# Mutations in an antibody Fv designed against SdhE

The target was SdhE from Chromatiaceae, an assembly factor that promotes attachment of FAD to succinate dehydrogenase. The modelled site spanned helices and adjoining loops, mixing charged and hydrophobic side chains.

Target sequence: MSKHSLHRLRWRCRRGLLELDLLLGNFLEISYESIPDEEKRAFETLLYHSDPDLWRYCLGEEPHPDPVTANVIAKIRRAALS

Starting Fv: VH: QVQLVQSGAEVKKPGASVKVSCKASGYTSTNNSMNWVRQAPRQGLEWMGMINFELGLTRYAQKFKDRVTMTRDTSTSTVYMELSSLRSEDTAVYYCARRGDDYSGLRGLAYWGQGTLVTVSS VL: DIVMTQTPLSLSVTPGQPASISCRSSESLLNSNGKTYLYWYLHKPGQPPQLLIYLASNRASGVPDRFSGSGSGTDFTLKISRVEAEDVGVYYCMQSQDLPRTFGGGTKVEIK

Predicted structure:
């Protein structure tokens, strides 16, 4: 990933909600580089959700309808537990 | 079959704290958040906040933010809600509630505990 | 916070007759994903609330088909085609479009 793309991605992960920022930032630091390109694109798309919706998907209040994105959410959660 | 079993009724004086438990059984191994909702006498339902069981992350309604603490014990499948600095207005039935395990209700609160009456009186 | 307004505050209904309850939200409950996060509950004395309708118009499991939900955006209706004695209680709408979750003030339904 180019350094311009990574900087933009980090900036988009800062949502202003402490717990959500930590969750997304941790995943970006630990796991993002190692996931398939399809999942990297899904993560970028996931960040277009509103903060309440993104929070609810990540905390299991509702399943994400796209299977690839659902896999990314599972990896975000797994990174937080490691 | 999912069951939510809450701790028994409490009588407290103003200024005290109360800690209500909610134990989940049945299909409880999935990622889920537990919600707390209360109803004061002759009042409507009021959402207080939620805790994600797996991650321990919380979100509180602004009204309760400074007085409520939600925690969980993963080994016993139990969630706790503690409300401090109790006032007479906190007299209510307190419910834990969560979505269905199959996601069919999505963000709906499909499973409810039996309720815990907390009475605050001088 | 999204304010939920219910009308009427109470209904007194002859058994077998229809009932209709209105709920209005201060903001649209239509999400960009196409779903409308509006829910109806029945709270009977001595019991926890029971989910009746989810996503504005879908009956929850085990809920009789005399209950139906409709509406979109900010205006919603719960209808009971034939009120039975077991339908007595307080009905609440709730939104899950945003946090905090918020409930309407309730509509008491009783048999006359």
């Amino acid at each position: 990933m180019s350094k311009h793309s990574l900087h933009r991605l980090r900036w988009r992960c800062r949502r202003g909600l402490l717990e959500l920022d930590l969750l997304l930032g941790n995943f970006l630091e630990i796991s993002y580089e190692s996931i398939p390109d399809e999942e990297k694109r899904a993560f970028e798309t996931l960040l277009y959700h509103s903060d309440p919706d993104l929070w609810r998907y990540c905390l299991g209040e509702e399943p994400h309808p796209d299977p690839v994105t659902a896999n990314v959410i599972a990896k975000i959660r797994r990174a937080a537990l490691s | 079959q999912v069951q939510l079993v809450q701790s028994g009724a409490e009588v407290k004086k103003p200024g005290a704290s109360v800690k209500v438990s909610c134990k989940a059984s049945g299909y409880t191994s999935t990622n889920n958040s537990m919600n707390w909702v209360r109803q004061a006498p002759r009042q409507g339902l009021e959402w207080m906040g939620m805790i994600n069981f797996e991650l321990g992350l919380t979100r509180y309604a602004q009204k309760f933010k400074d007085r409520v603490t939600m925690t969980r014990d993963t080994s016993t499948s139990t969630v706790y809600m503690e409300l401090s600095s109790l006032r007479s207005e906190d007299t209510a039935v307190y419910y834990c509630a969560r979505r269905g395990d199959d996601y069919s209700g999505l963000r709906g609160l499909a499973y409810w505990g039996q309720g815990t009456l907390v009475t605050v009186s001088s | 916070d999204i304010v939920m307004t219910q009308t009427p505050l109470s209904l007194s209904v002859t058994p077998g007759q229809p009932a209709s309850i209105s709920c209005r939200s201060s903001e649209s409950l239509l999400n960009s994903n196409g779903k409308t996060y509006l829910y109806w509950y029945l709270h009977k004395p001595g019991q926890p609330p029971q989910l009746l309708i989810y996503l504005a118009s879908n009956r929850a499991s085990g809920v009789p088909d005399r209950f139906s939900g409709s509406g979109s955006g900010t205006d919603f209706t719960l209808k009971i085609s034939r009120v039975e004695a077991e339908d007595v209680g307080v009905y609440y709408c709730m939104q899950s479009q945003d946090l905090p979750r918020t409930f309407g003030g309730g509509t008491k339904v009783e048999i006359k």

All structures and outcomes were computed, and none was confirmed by experiment. Numbering is sequential along each chain and follows no antibody scheme. Binder residues are marked VH or VL, and unmarked residues belong to the target.

In the starting model, the VH loops covered Leu59 through Pro63 and reached Glu19, Trp55, Arg77 and Leu81. Both chains met Asp53, Arg56, Glu61 and Glu62. Each candidate was made from, and compared with, the baseline, meaning the best design up to that point.

## VH S33H

With VH S33H, predicted affinity fell sharply. VH Ser33, in CDR-H1, had hydrogen-bonded to Glu61. The candidate could not be placed reliably on the target, so its contacts were unknown, but the histidine ring may have been too large for the position.

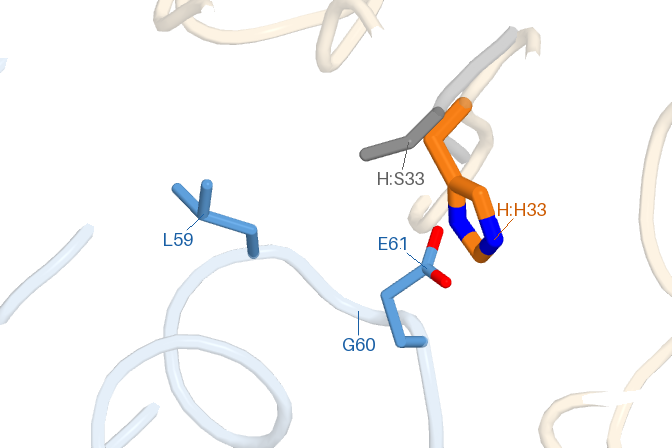
VH S33H overlaid on the baseline pose, with the old side chain in gray, the new one in orange, and target Leu59, Gly60 and Glu61 in blue. Each close-up shows one of several predicted models, with close polar atoms joined by dashes; the description keeps to bonds found in a majority of the models.

## VH R59W + VL K35N

VH R59W + VL K35N was expected to weaken binding greatly. VH Arg59, in CDR-H2, had only grazed Leu17 and Trp55, while VL Lys35, in CDR-L1, had formed a salt bridge with Glu62. No dependable complex emerged. Either the loss of that charge pair or the bulk of tryptophan could have been responsible.

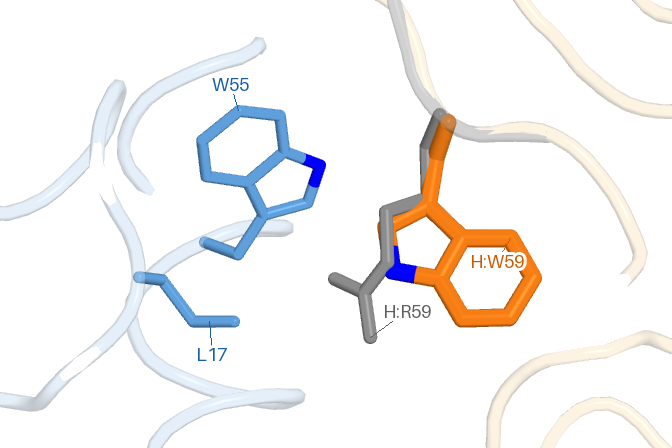
VH R59W overlaid on the baseline pose beside target Leu17 and Trp55.

## VH R107Y

Predicted affinity after VH R107Y was improved. VH Arg107, in CDR-H3, had formed salt bridges with Asp53 and Glu62 but also pressed against the positively charged Arg56. The tyrosine rested against Glu62. Elsewhere, VH Arg59 settled onto Trp55, and VL Tyr37 replaced VL Leu99 against Arg56. Relief of charge repulsion plausibly outweighed the lost salt bridges, and the mutation was carried forward.

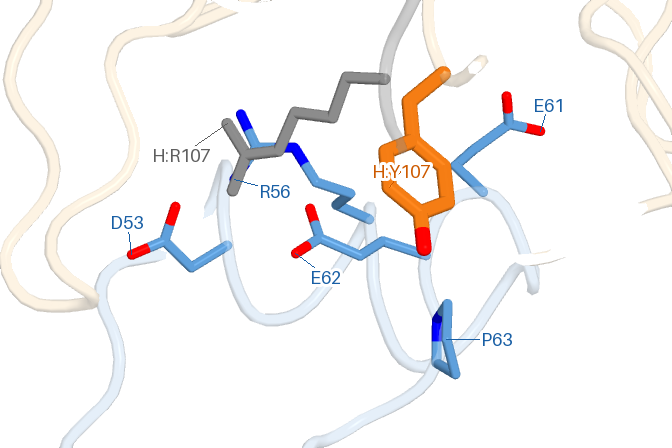
VH R107Y with target Asp53, Arg56, Glu61, Glu62 and Pro63.

## VH Y103V + VH Y107K

With VH Y103V + VH Y107K, computed affinity dropped steeply. In the baseline CDR-H3, VH Tyr103 had made no persistent contact and VH Tyr107 had lain against Glu62. The candidate had no reliable binding geometry. Returning a positive charge near Arg56 was a plausible cause, although the valine might also have altered the loop.

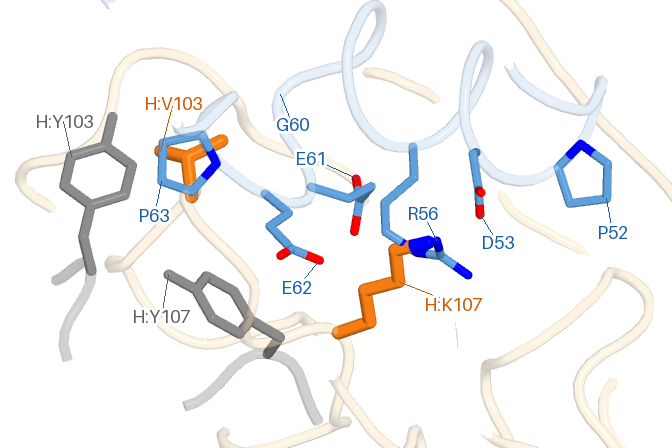
VH Y103V + VH Y107K overlaid on the baseline pose near target Asp53, Arg56, Glu62 and Pro63.

## VH Y107L + VL R101Q

VH Y107L + VL R101Q was expected to leave binding about unchanged. The leucine lay against Arg56 and Glu61 rather than Glu62, which also lost its packing with VL Tyr37. In CDR-L3, VL Arg101 had brushed Glu61, and the glutamine made no lasting contact. An uncharged alternative to VH Tyr107 thus seemed tolerable in this pairing, but neither mutation was kept.

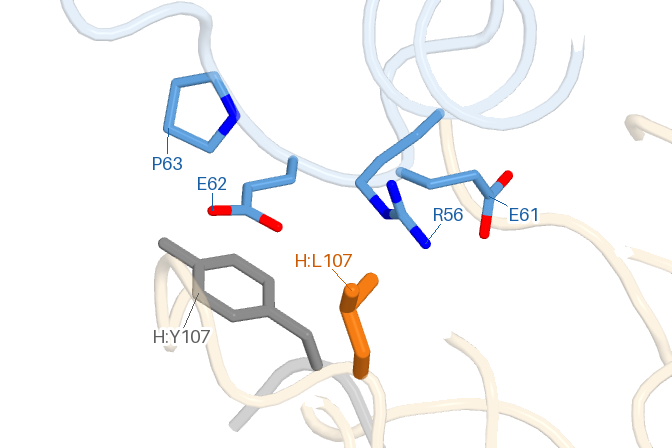
VH Y107L with target Arg56, Glu61, Glu62 and Pro63.

## VL N31S

Modelled affinity after VL N31S was higher. The serine preserved the asparagine's hydrogen bond to Asp53, and its CDR-L1 neighbors joined in. VL Ser32 gained a hydrogen bond to Asp53, while VL Asn33 packed against that residue and bonded to it through its own backbone. The shorter side chain probably let the loop close around the carboxylate. This candidate became the baseline.

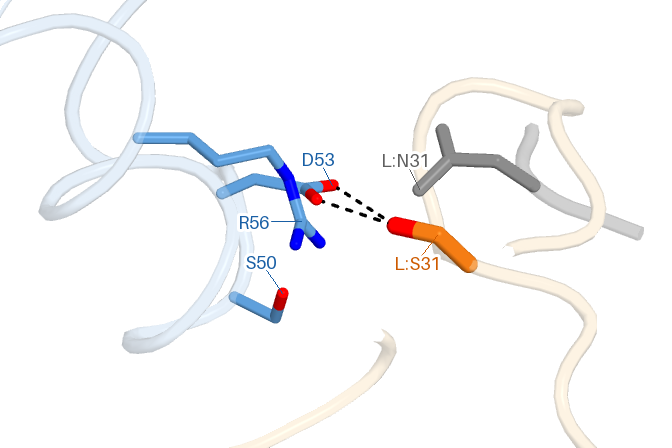
VL N31S with target Ser50, Asp53 and Arg56.

## VH M50R + VL S32N

With VH M50R + VL S32N, predicted affinity fell. VH Met50, in CDR-H2, had lightly touched Trp55 and Glu61, whereas the arginine lay against Trp55 and formed a salt bridge with Glu19. VL Arg101 also paired with Glu61.

However, VL Asn32 only skimmed Ser50 and Asp53, losing the serine's hydrogen bond. The backbone bond from VL Asn33 to Asp53 disappeared, as did the packing of VH Arg59 with Trp55 and of VL Asp98 with Pro52. The new salt bridges apparently could not offset these losses.

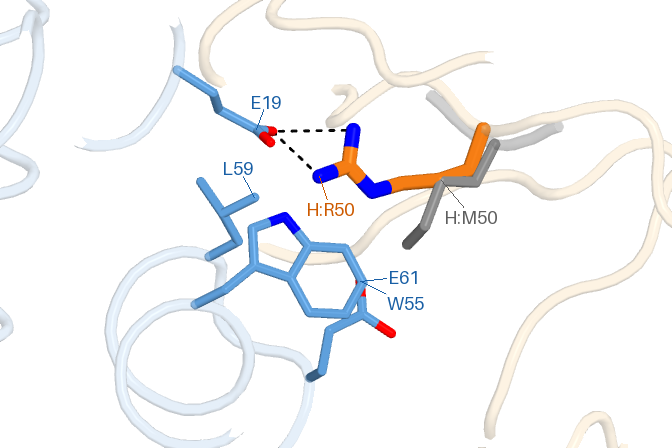
VH M50R with target Glu19, Trp55, Leu59 and Glu61.

## VH S33R

VH S33R was predicted to weaken binding severely. VH Ser33 had hydrogen-bonded to Glu61 through both backbone and side chain. Although arginine can pair with glutamate, the candidate yielded no trustworthy complex, suggesting that space mattered more here than complementary charge.

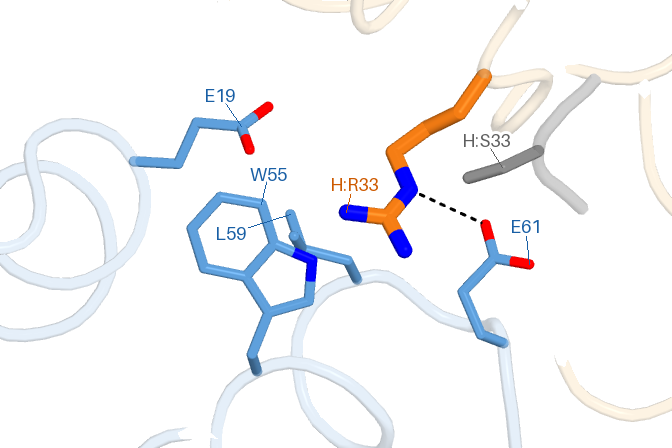
VH S33R with target Glu19, Trp55, Leu59 and Glu61.

## VH S33E

Computed affinity after VH S33E was greatly reduced. The glutamate lost the serine's bonds to Glu61 and made only glancing contact with Trp55 and Gly60. VH Asn52 no longer packed against Leu59, and new packing by VH Asn32, VH Met50 and VH Tyr107 did not compensate. Since histidine, arginine and glutamate all fared badly, the position appeared to need a small side chain.

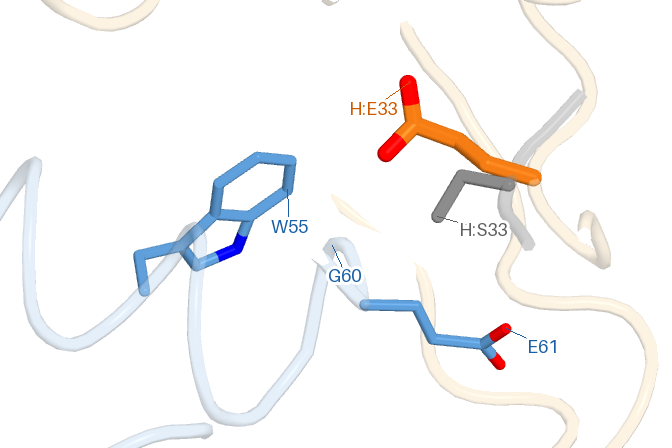
VH S33E with target Trp55, Gly60 and Glu61.

## VH N32Y + VH N52D

With VH N32Y + VH N52D, predicted affinity rose. In CDR-H2, VH Asn52 had packed against Leu59 and bonded to its backbone, whereas the aspartate formed a salt bridge with Arg77. In CDR-H1, VH position 32 merely shifted a faint contact from Glu61 to Gly60.

VH Ser33 exchanged its backbone bond to Glu61 for bonds to the backbones of Leu59 and Gly60, and VL Arg101 paired with Glu61. VH Glu54 lost its packing with Leu81, and VH Arg99 its bond to the Glu61 backbone. Charge pairing with Arg77 offered a plausible explanation, but neither mutation was tested alone. Both were retained.

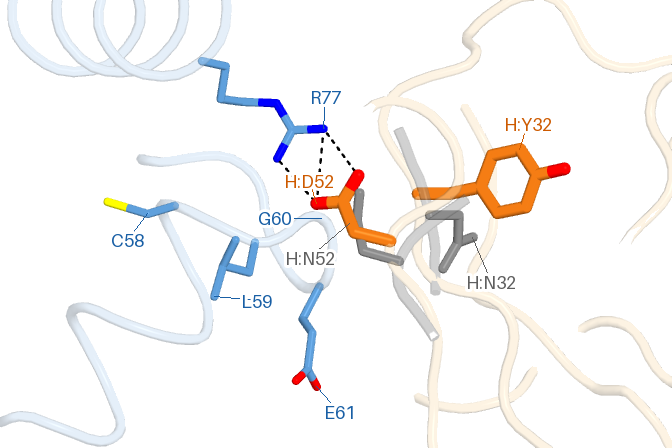
VH N32Y + VH N52D with target Leu59, Gly60, Glu61 and Arg77.

## VH N31W + VH R59E

VH N31W + VH R59E was expected to make binding much weaker. VH Asn31, in CDR-H1, had hydrogen-bonded to Arg77 and packed against it, but the tryptophan scarcely reached Gly60. VH Arg59 had rested on Trp55, whereas the glutamate only grazed the like-charged Glu19. The backbone bond between VH Ser33 and Gly60 also broke. These losses seemingly outweighed the restored contacts of VH Glu54 with Leu81 and VH Arg99 with Glu61.

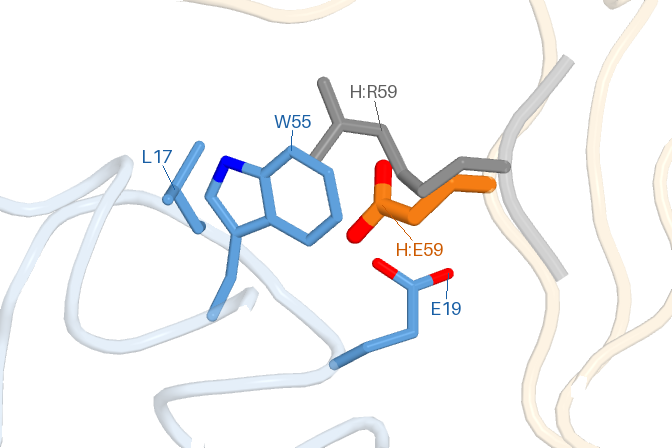
VH R59E with target Leu17, Glu19 and Trp55.

## VH L57N + VH G105M

Predicted affinity after VH L57N + VH G105M was far lower. VH Leu57, in CDR-H2, had lain against Glu19, while VH Gly105, in CDR-H3, had no consistent partner. The candidate's placement was uncertain. Asparagine may have removed useful nonpolar surface, or methionine may have disrupted a loop shape that depended on glycine.

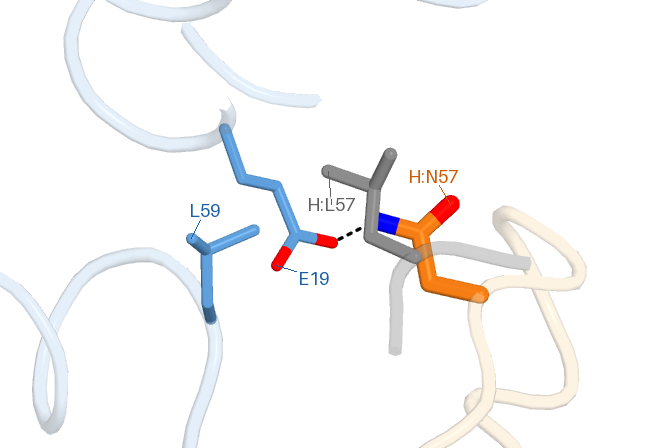
VH L57N overlaid on the baseline pose beside target Glu19 and Leu59.

## VL N33Q

With VL N33Q, modelled affinity declined. VL Asn33 had packed against Asp53, bonded to it through the CDR-L1 backbone, and hydrogen-bonded to Tyr57. The glutamine lay against His49 instead, and VL Ser31 lost its bond to Asp53. An extra methylene was apparently enough to disturb the loop's fit.

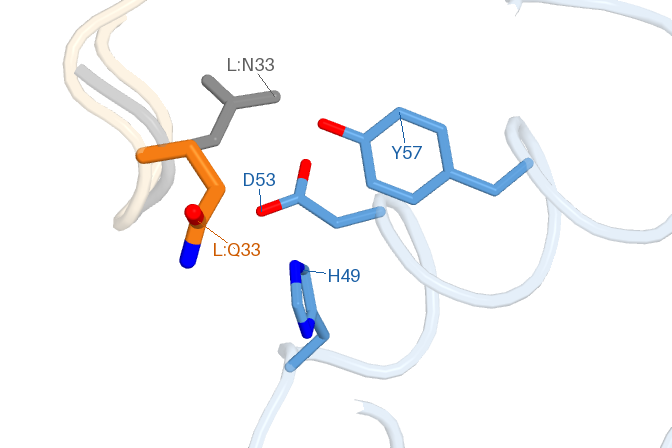
VL N33Q with target His49, Asp53 and Tyr57.

## VH L57I + VH L106N

VH L57I + VH L106N was expected to strengthen binding. The isoleucine kept the leucine's contact with Glu19 and also reached Leu59. VH position 106, in CDR-H3, had no stable target contact before or after. VH Tyr107 gained packing with Pro63 and VL Asp98 with Pro52, while VH Ser33 lost its bond to the Leu59 backbone. A closer hydrophobic fit, an indirect adjustment of CDR-H3, or both may have contributed. The pair was carried forward.

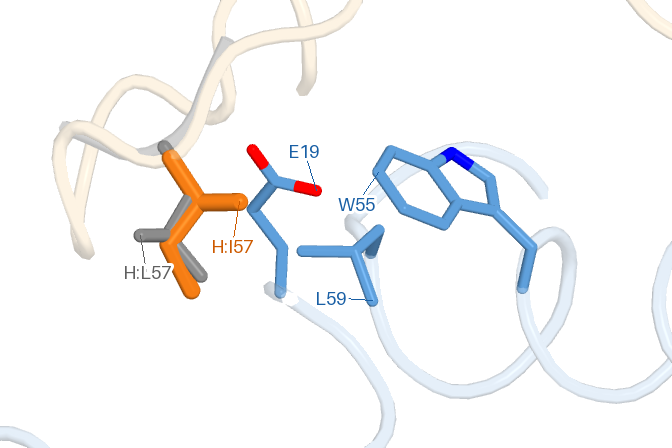
VH L57I with target Glu19, Trp55 and Leu59.

## VH E54Y + VH Y107I

Computed affinity after VH E54Y + VH Y107I was reduced. VH Glu54, in CDR-H2, had formed a salt bridge with Arg77 and touched Leu81. The tyrosine lay against both but offered no charge. VH Ile107 kept the contact with Glu62 and lost that with Pro63. Either loss could have explained the result.

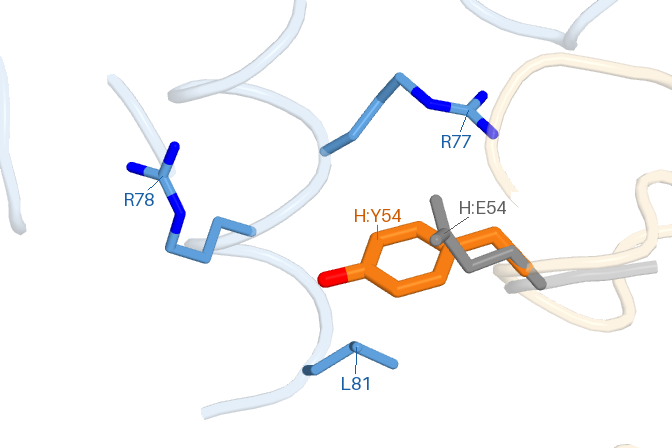
VH E54Y with target Arg77, Arg78 and Leu81.

## VH N32Y + VH N52D + VH L57I + VH L106N + VH R107Y + VL N31S

The best design combined these mutations. It was predicted to bind far better than the starting Fv, and its interface was modelled with confidence.

Final Fv: VH: QVQLVQSGAEVKKPGASVKVSCKASGYTSTNYSMNWVRQAPRQGLEWMGMIDFELGITRYAQKFKDRVTMTRDTSTSTVYMELSSLRSEDTAVYYCARRGDDYSGNYGLAYWGQGTLVTVSS VL: DIVMTQTPLSLSVTPGQPASISCRSSESLLSSNGKTYLYWYLHKPGQPPQLLIYLASNRASGVPDRFSGSGSGTDFTLKISRVEAEDVGVYYCMQSQDLPRTFGGGTKVEIK

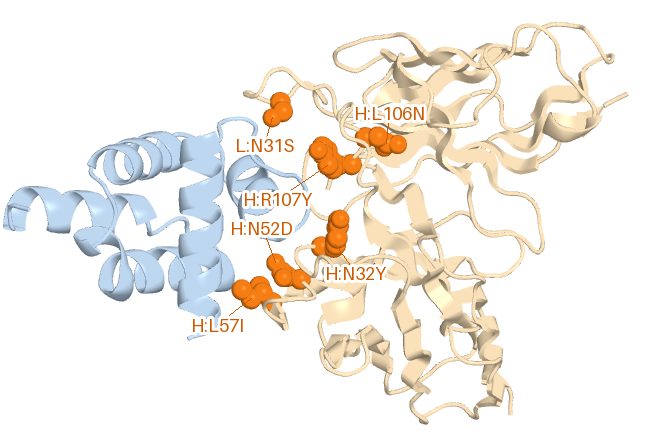
The final complex, with the target in pale blue, the binder in pale orange, and side chains that differ from the start as orange spheres.

## What the predictions favored

Around Arg77, the predictions favored acidic and polar partners: VH Asp52 and VH Glu54 for salt bridges and VH Asn31 for hydrogen bonding. Nonpolar side chains covered the hydrophobic residues, with VH Leu55 on Leu81, VH Ile57 on Leu59, and VH Met50 and VL Leu99 joining VH Arg59 on Trp55.

Along the loop from Gly60 to Pro63, they favored a small residue at VH position 33 and an uncharged one at VH position 107, where tyrosine was retained. VH Arg99 and VL Tyr37 supplied hydrogen bonds, while the basic VL Arg101 and VL Lys35 paired with Glu61 and Glu62, respectively. Near Asp53 and Tyr57, the preference was for short polar side chains, namely VL Ser31, VL Ser32 and VL Asn33.

Single mutations argued against bulk at VH position 33, a longer side chain at VL position 33, and arginine at VH position 107 beside Arg56. Paired mutations suggested, less firmly, avoiding a polar residue at VH position 57 and any exchange of Arg77's polar partners for aromatic ones.